The binder covers a mostly β-strand surface, bordered by loops, on a glyoxalase-like domain-containing protein from Actinomycetes. It is a 70-residue minibinder that meets this surface with its second and third helices.

Target sequence: MATEPDQSAARRILLGHLVRTLGALPAAASLSLRHPRLPRARLHGGVTLGVDDDTEVFDIPYWIVGVTAAHLDAVARAWDGFGWATRRAPRPTTGAAYARTPDGCGLAVQSAVTGDLSLAGTTAPFPTGSLAGQRMPDHIAHPARPDRPAT

Starting binder: SLLELLKEGKPENAEKIEKEIAKIAIRAAYKEGDFEKVLFYRQLQLILALNGGDPEVFKELAKAVEEFEK

Co-folded model of the target and the binder:
């Protein structure tokens, strides 16, 4: 029996983890592929990469808009509170933390030298050849302040 | 390889460079269990993005990769 999600399901699960993480930050926070002040500092919309012969993962980074570098520790504490296995960088010049979810996703939060924060997510493995499904959003609104939905 | 793409210095390599960086970081996390390597390559990803994929930065990234991989 296949116990792993297909890619579409894996992306949906990852999106849930990203939203849950965002929910631990101030309500003004959001995730975006586009940097709020530097229009050329766009992050890619995700890549699917082989891990083993028969499995792939999907990886996507976002900027965390509406926060400061000081919020990195708040993210790591939130992950600890969720029960996710969390590691912090011991002494880098830039702060960083990494977490693994119980369902096999990986999440990384890092401070750039500019003081900007990034949150990246990697899905649990899914079978090679799974169709990508829907594109990940360019922008993810805070769960307390959702974007206006289409009617 | 990542070093070859960086040393070529061509602006059209920016997407390939991003994909290679992601690939290395993911393997470090999922296959190697190398937390320091994950963080290093994720930081390179941010540096590349902040510079808009400008090939002027590729040589600096190549030096950083060579130093890290010593």

Every structure and outcome here comes from computation, with nothing measured at the bench. All mutations are in the binder, and each design is compared with the current lead, initially the starting binder.

## Arginines 27 and 42

What does R27A+R42L do? It comes out behind in the prediction. Binder R27 only grazes the target, but binder R42 on helix 3 forms a salt bridge with target D59 and a hydrogen bond with T122. Leucine can make neither, the likelier cause of the setback.

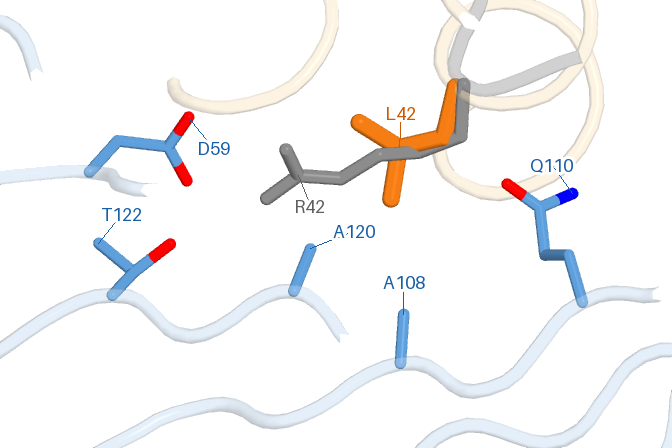
R42L near target D59, Q110 and T122, with the old side chain gray, the new one orange and target residues blue. Dashes in these pictures mark polar contacts in a single prediction; some don't hold up in repeat predictions, and the text doesn't count them.

## Position 27 alone

Does R27E matter? The ranking is essentially unchanged. Arginine on helix 2 merely brushes target V51, and glutamate makes no lasting contact. This tolerance of reversed charge points further toward R42L as the earlier problem.

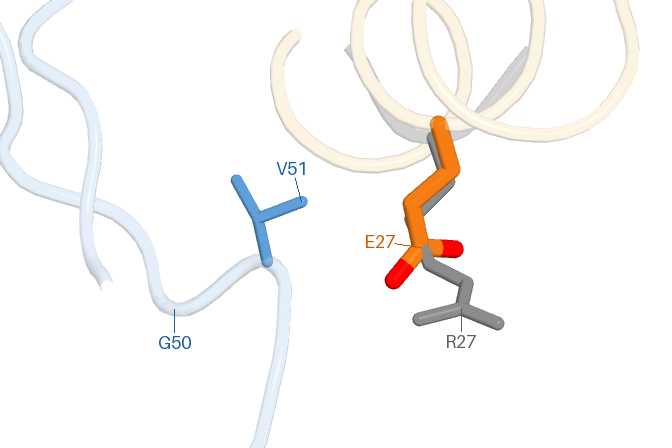
R27E beside target G50 and V51.

## Positions 30 and 50

How does Y30R+L50V fare? It comes out about level. Binder Y30 on helix 2 lies against target V57, T122 and P125 and hydrogen-bonds to nearby backbone. Arginine retains the G104 bond and P125 contact, though it approaches the like-charged target R100. On helix 3, valine preserves leucine's contact with target W63 and adds T114.

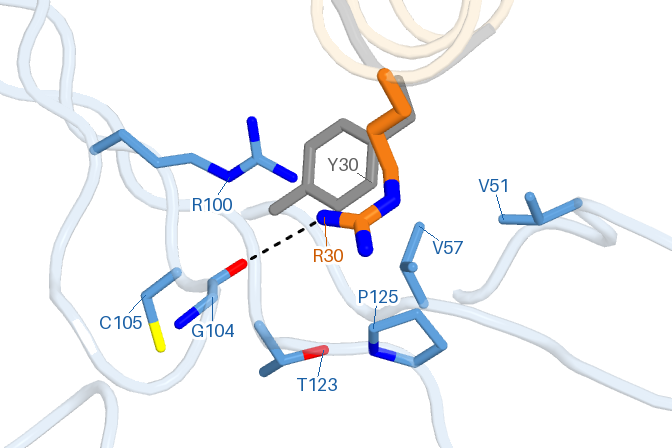
Y30R among target V57, R100, G104 and P125.

## Positions 26 and 49

What follows from I26L+A49I? The design ranks lower. Leucine on helix 2 touches the same target residues as isoleucine: L49, V57, D59 and T122. The enlarged binder residue 49 reaches target A41 and L43, while binder Q45 loses target P61. Crowding is possible, but neither mutation is tested alone.

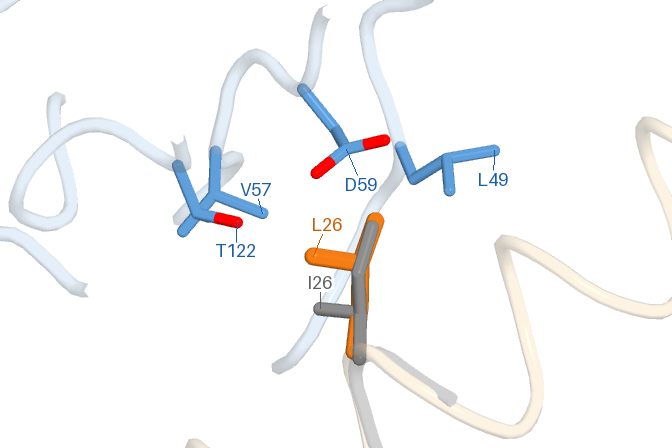
I26L against target L49, V57, D59 and T122.

## Positions 30 and 45

Does Y30H+Q45E shift the ranking? Hardly at all. Histidine keeps only tyrosine's contact with target T122. Glutamate on helix 3 stays against target P61 and gains a hydrogen bond to H44, but sits near the negative D59. Gains and losses may cancel.

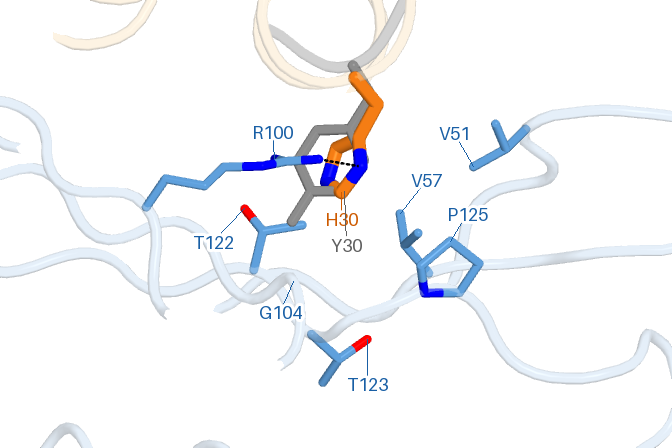
Y30H near target V57, R100 and T122.

## Positions 23 and 43

What about K23R+Q43F? It comes out ahead in the prediction and becomes the current lead. Arginine, like lysine, rests against target L49. Phenylalanine on helix 3 gives up glutamine's hydrogen bond to the target S111 backbone and only skims T94, Q110 and S111. Elsewhere, binder Y30 gains contact with target R100, and binder A49 with W63. These shifts do not reveal which mutation helps.

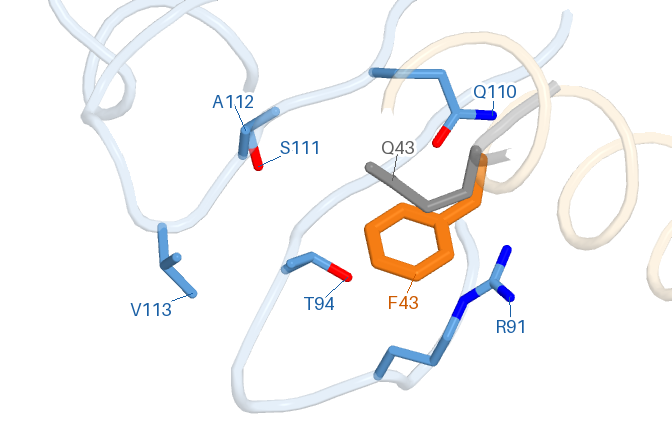
Q43F near target T94, Q110, S111 and V113.

## Positions 18 and 29

How does E18Q+A29F compare? It ranks lower. Both sites lie on helix 2. Glutamine stays beside target H44, now bonding to the backbone there and at target R42. Phenylalanine meets target R100 and G106 but loses alanine's Y98 contact and backbone bond to R100. Binder I26 also leaves target V57 and T122, so the added bulk may displace the helix.

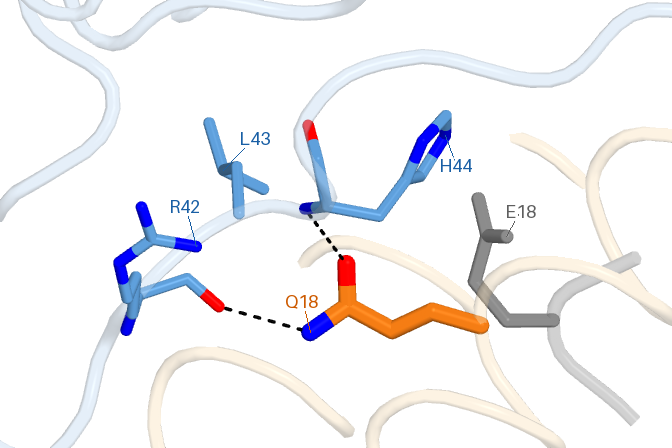
E18Q beside target R42, L43 and H44.

## Position 30 alone

What happens with Y30I? It is predicted to destabilize the complex. Isoleucine touches only target V51, abandoning tyrosine's backbone hydrogen bonds and its contacts around R100 and T122. Since arginine and histidine were tolerated in paired designs, this site may prefer a longer side chain with polar atoms.

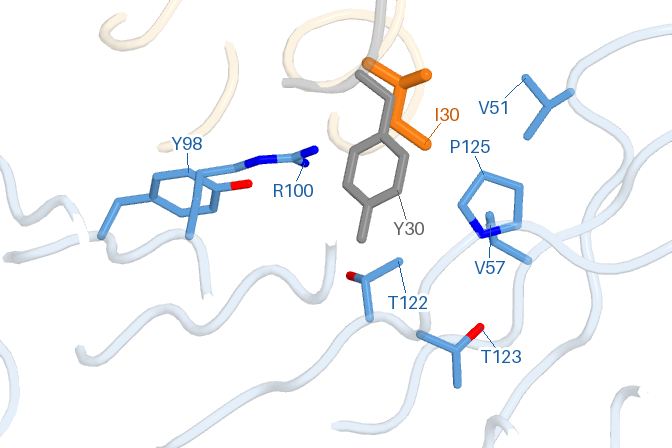
Y30I among target V51, R100, T122 and P125.

## Position 39

Where does L39N land? It ranks higher and takes over as the current lead. Leucine on helix 3 lies against target A89, A96, A97 and Y98. Asparagine keeps A89 and adds hydrogen bonds to target T93, Q110 and the T94 backbone. Its small amide can both donate and accept such bonds, which probably suits this polar loop edge.

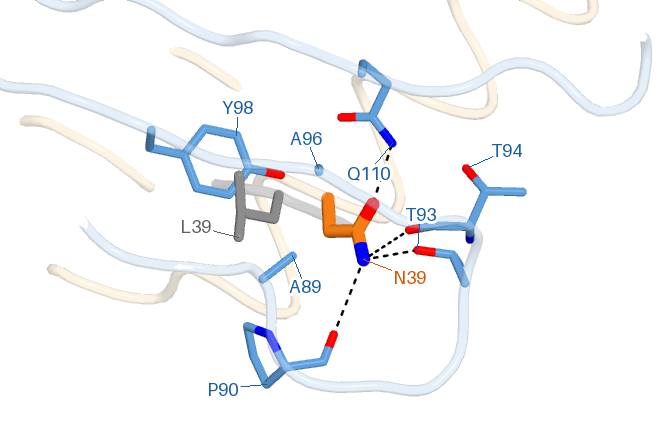
L39N among target A89, T93, T94, Y98 and Q110.

## Position 46

What is the effect of L46I? The design falls far behind in the prediction. Leucine on helix 3 nestles among target W63, Q110, A112 and S118, whereas isoleucine reaches only W63. Binder N39 also loses its bonds to target T93 and T94. The two side chains are isomers, so branching next to the backbone seems to spoil the fit.

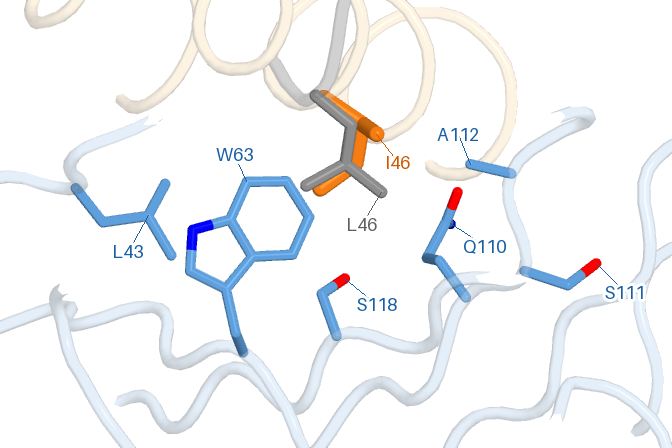
L46I near target W63, Q110, A112 and S118.

## Positions 31 and 50

How does K31Y+L50H perform? It ranks much lower. Tyrosine on helix 2 retains lysine's contact with target V51 but forfeits the salt bridge to D52. Histidine stays against target W63 and T114, adding an A41 contact and a hydrogen bond to T114. The lost charge pair, a polar ring in leucine's place, or both could be responsible.

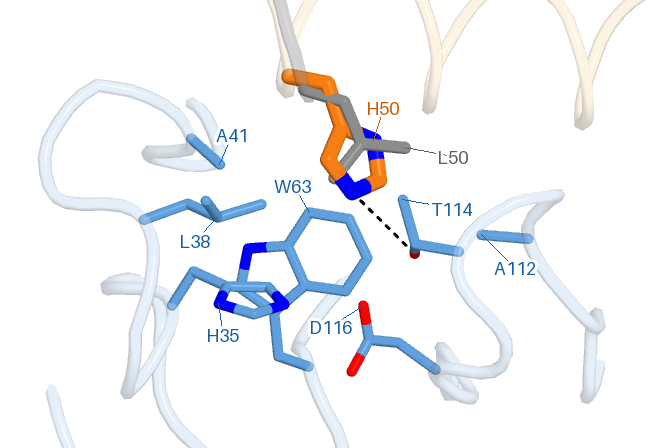
L50H near target A41, W63 and T114.

## Position 26 alone

Does I26V make a difference? The prediction stays roughly even, so the current lead keeps isoleucine. Valine still reaches target L49, D59 and T122, suggesting that the extra carbon contributes little.

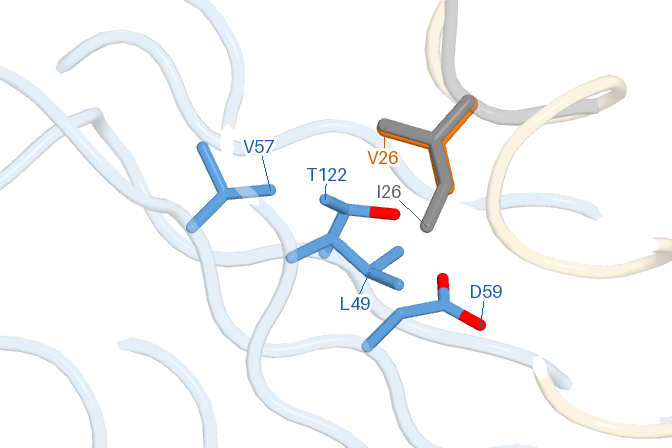
I26V against target L49, D59 and T122.

## Position 14

What comes of A14R? It is predicted to stabilize the complex and is carried forward as the current lead. Alanine on helix 2 has no persistent target contact, while arginine hydrogen-bonds to the backbone of target R42. Its length plausibly extends the interface to this loop. Binder I47 also gains contact with target V113.

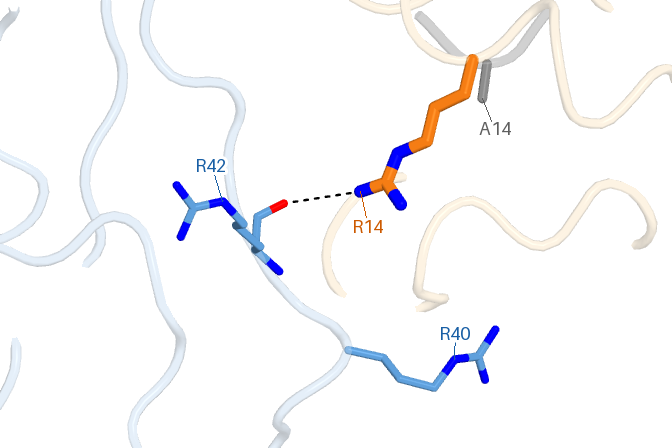
A14R near target R40 and R42.

## Position 19

How does K19M turn out? It comes out behind in the prediction. Lysine on helix 2 lies along target V47 and L49, which methionine only grazes. Lysine's carbon chain apparently already serves this hydrophobic patch, and a more hydrophobic residue need not fit better.

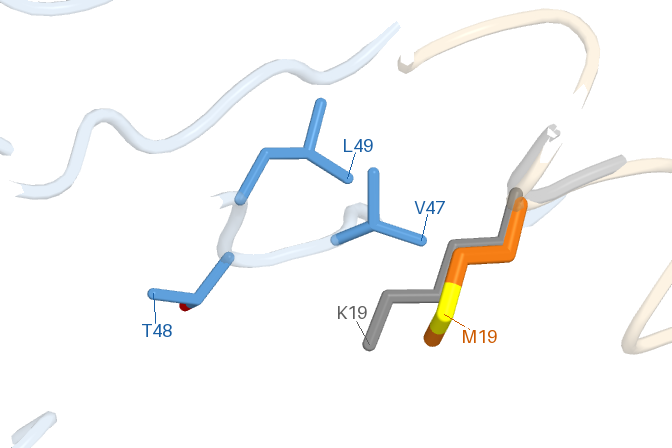
K19M beside target V47, T48 and L49.

## Isoleucine at 35

What does F35I bring? A lower rank. Phenylalanine on helix 3 rests against target R87 and Y98. Isoleucine keeps Y98 and picks up A89 and P90, but loses R87. A flat aromatic face may suit arginine better than a branched chain does.

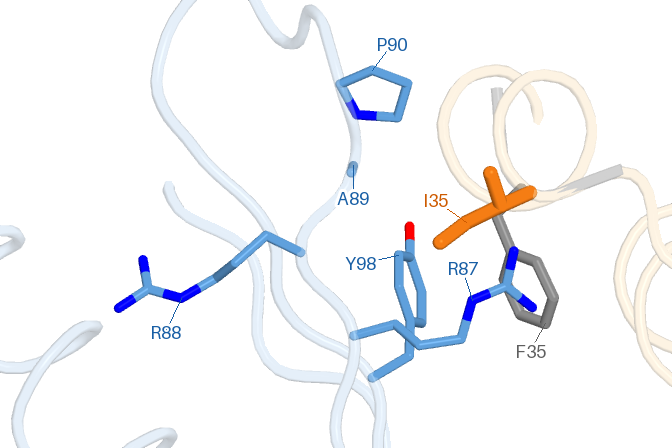
F35I among target R87, A89, P90 and Y98.

## Histidine at 35

And how does F35H do? It is predicted to destabilize the complex. Histidine touches and hydrogen-bonds to target R87 but loses Y98, while binder N39 loses its bonds to target T93 and T94. Each replacement at 35 keeps just one of phenylalanine's partners, suggesting that a large nonpolar ring is best at spanning both.

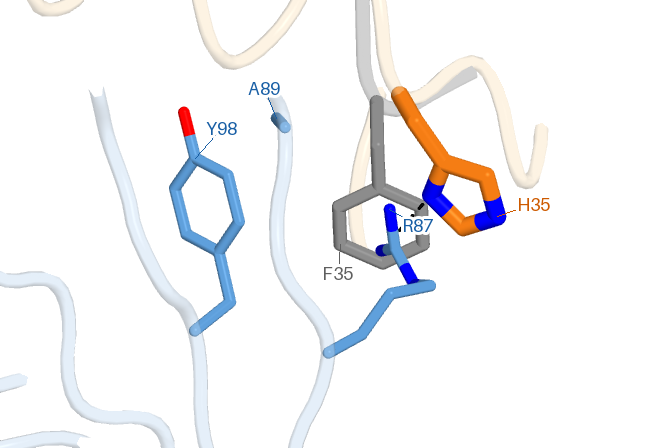
F35H near target R87, A89 and Y98.

## What the target wants

The best design overall carries A14R+K23R+L39N+Q43F. It ranks far higher than the starting binder, and its interface is predicted with confidence.

Final binder: SLLELLKEGKPENREKIEKEIARIAIRAAYKEGDFEKVNFYRFLQLILALNGGDPEVFKELAKAVEEFEK

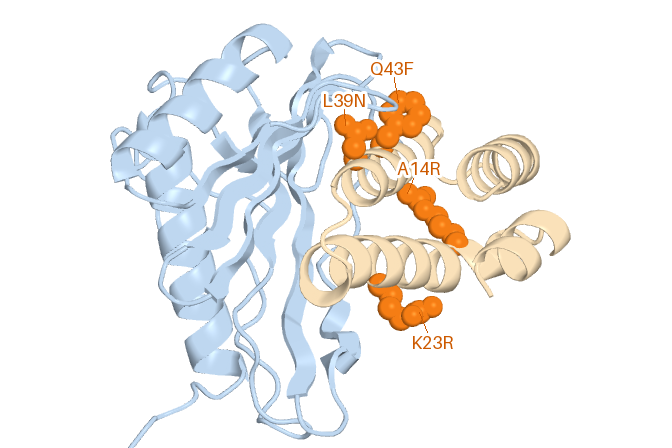
The final complex, with the target pale blue, the binder pale orange and side chains that differ from the start as orange spheres.

On binder helix 3, the predictions favor leucine at 46 beside target W63, phenylalanine at 35 across target R87 and Y98, and asparagine at 39 bonding to the target's T93 loop. Arginine at 42, paired with target D59, and a nonpolar residue at 50 also appear preferred, though both were changed only in pairs.

On helix 2, they favor arginine at 14 reaching the target backbone, lysine at 19 along target V47 and L49, and tyrosine or perhaps another polar-tipped residue at 30. Lysine at 31 probably earns its place through target D52. Position 26 accepts isoleucine or valine, and 27 tolerates reversed charge. Binder R23 and F43 are supported only together, with F43 finally resting against target T93, T94 and V113.

The predictions argue against isoleucine at 30, 35 and especially 46, histidine at 35 and methionine at 19. More tentatively, they discourage breaking either salt bridge or adding bulk at 29 or 49.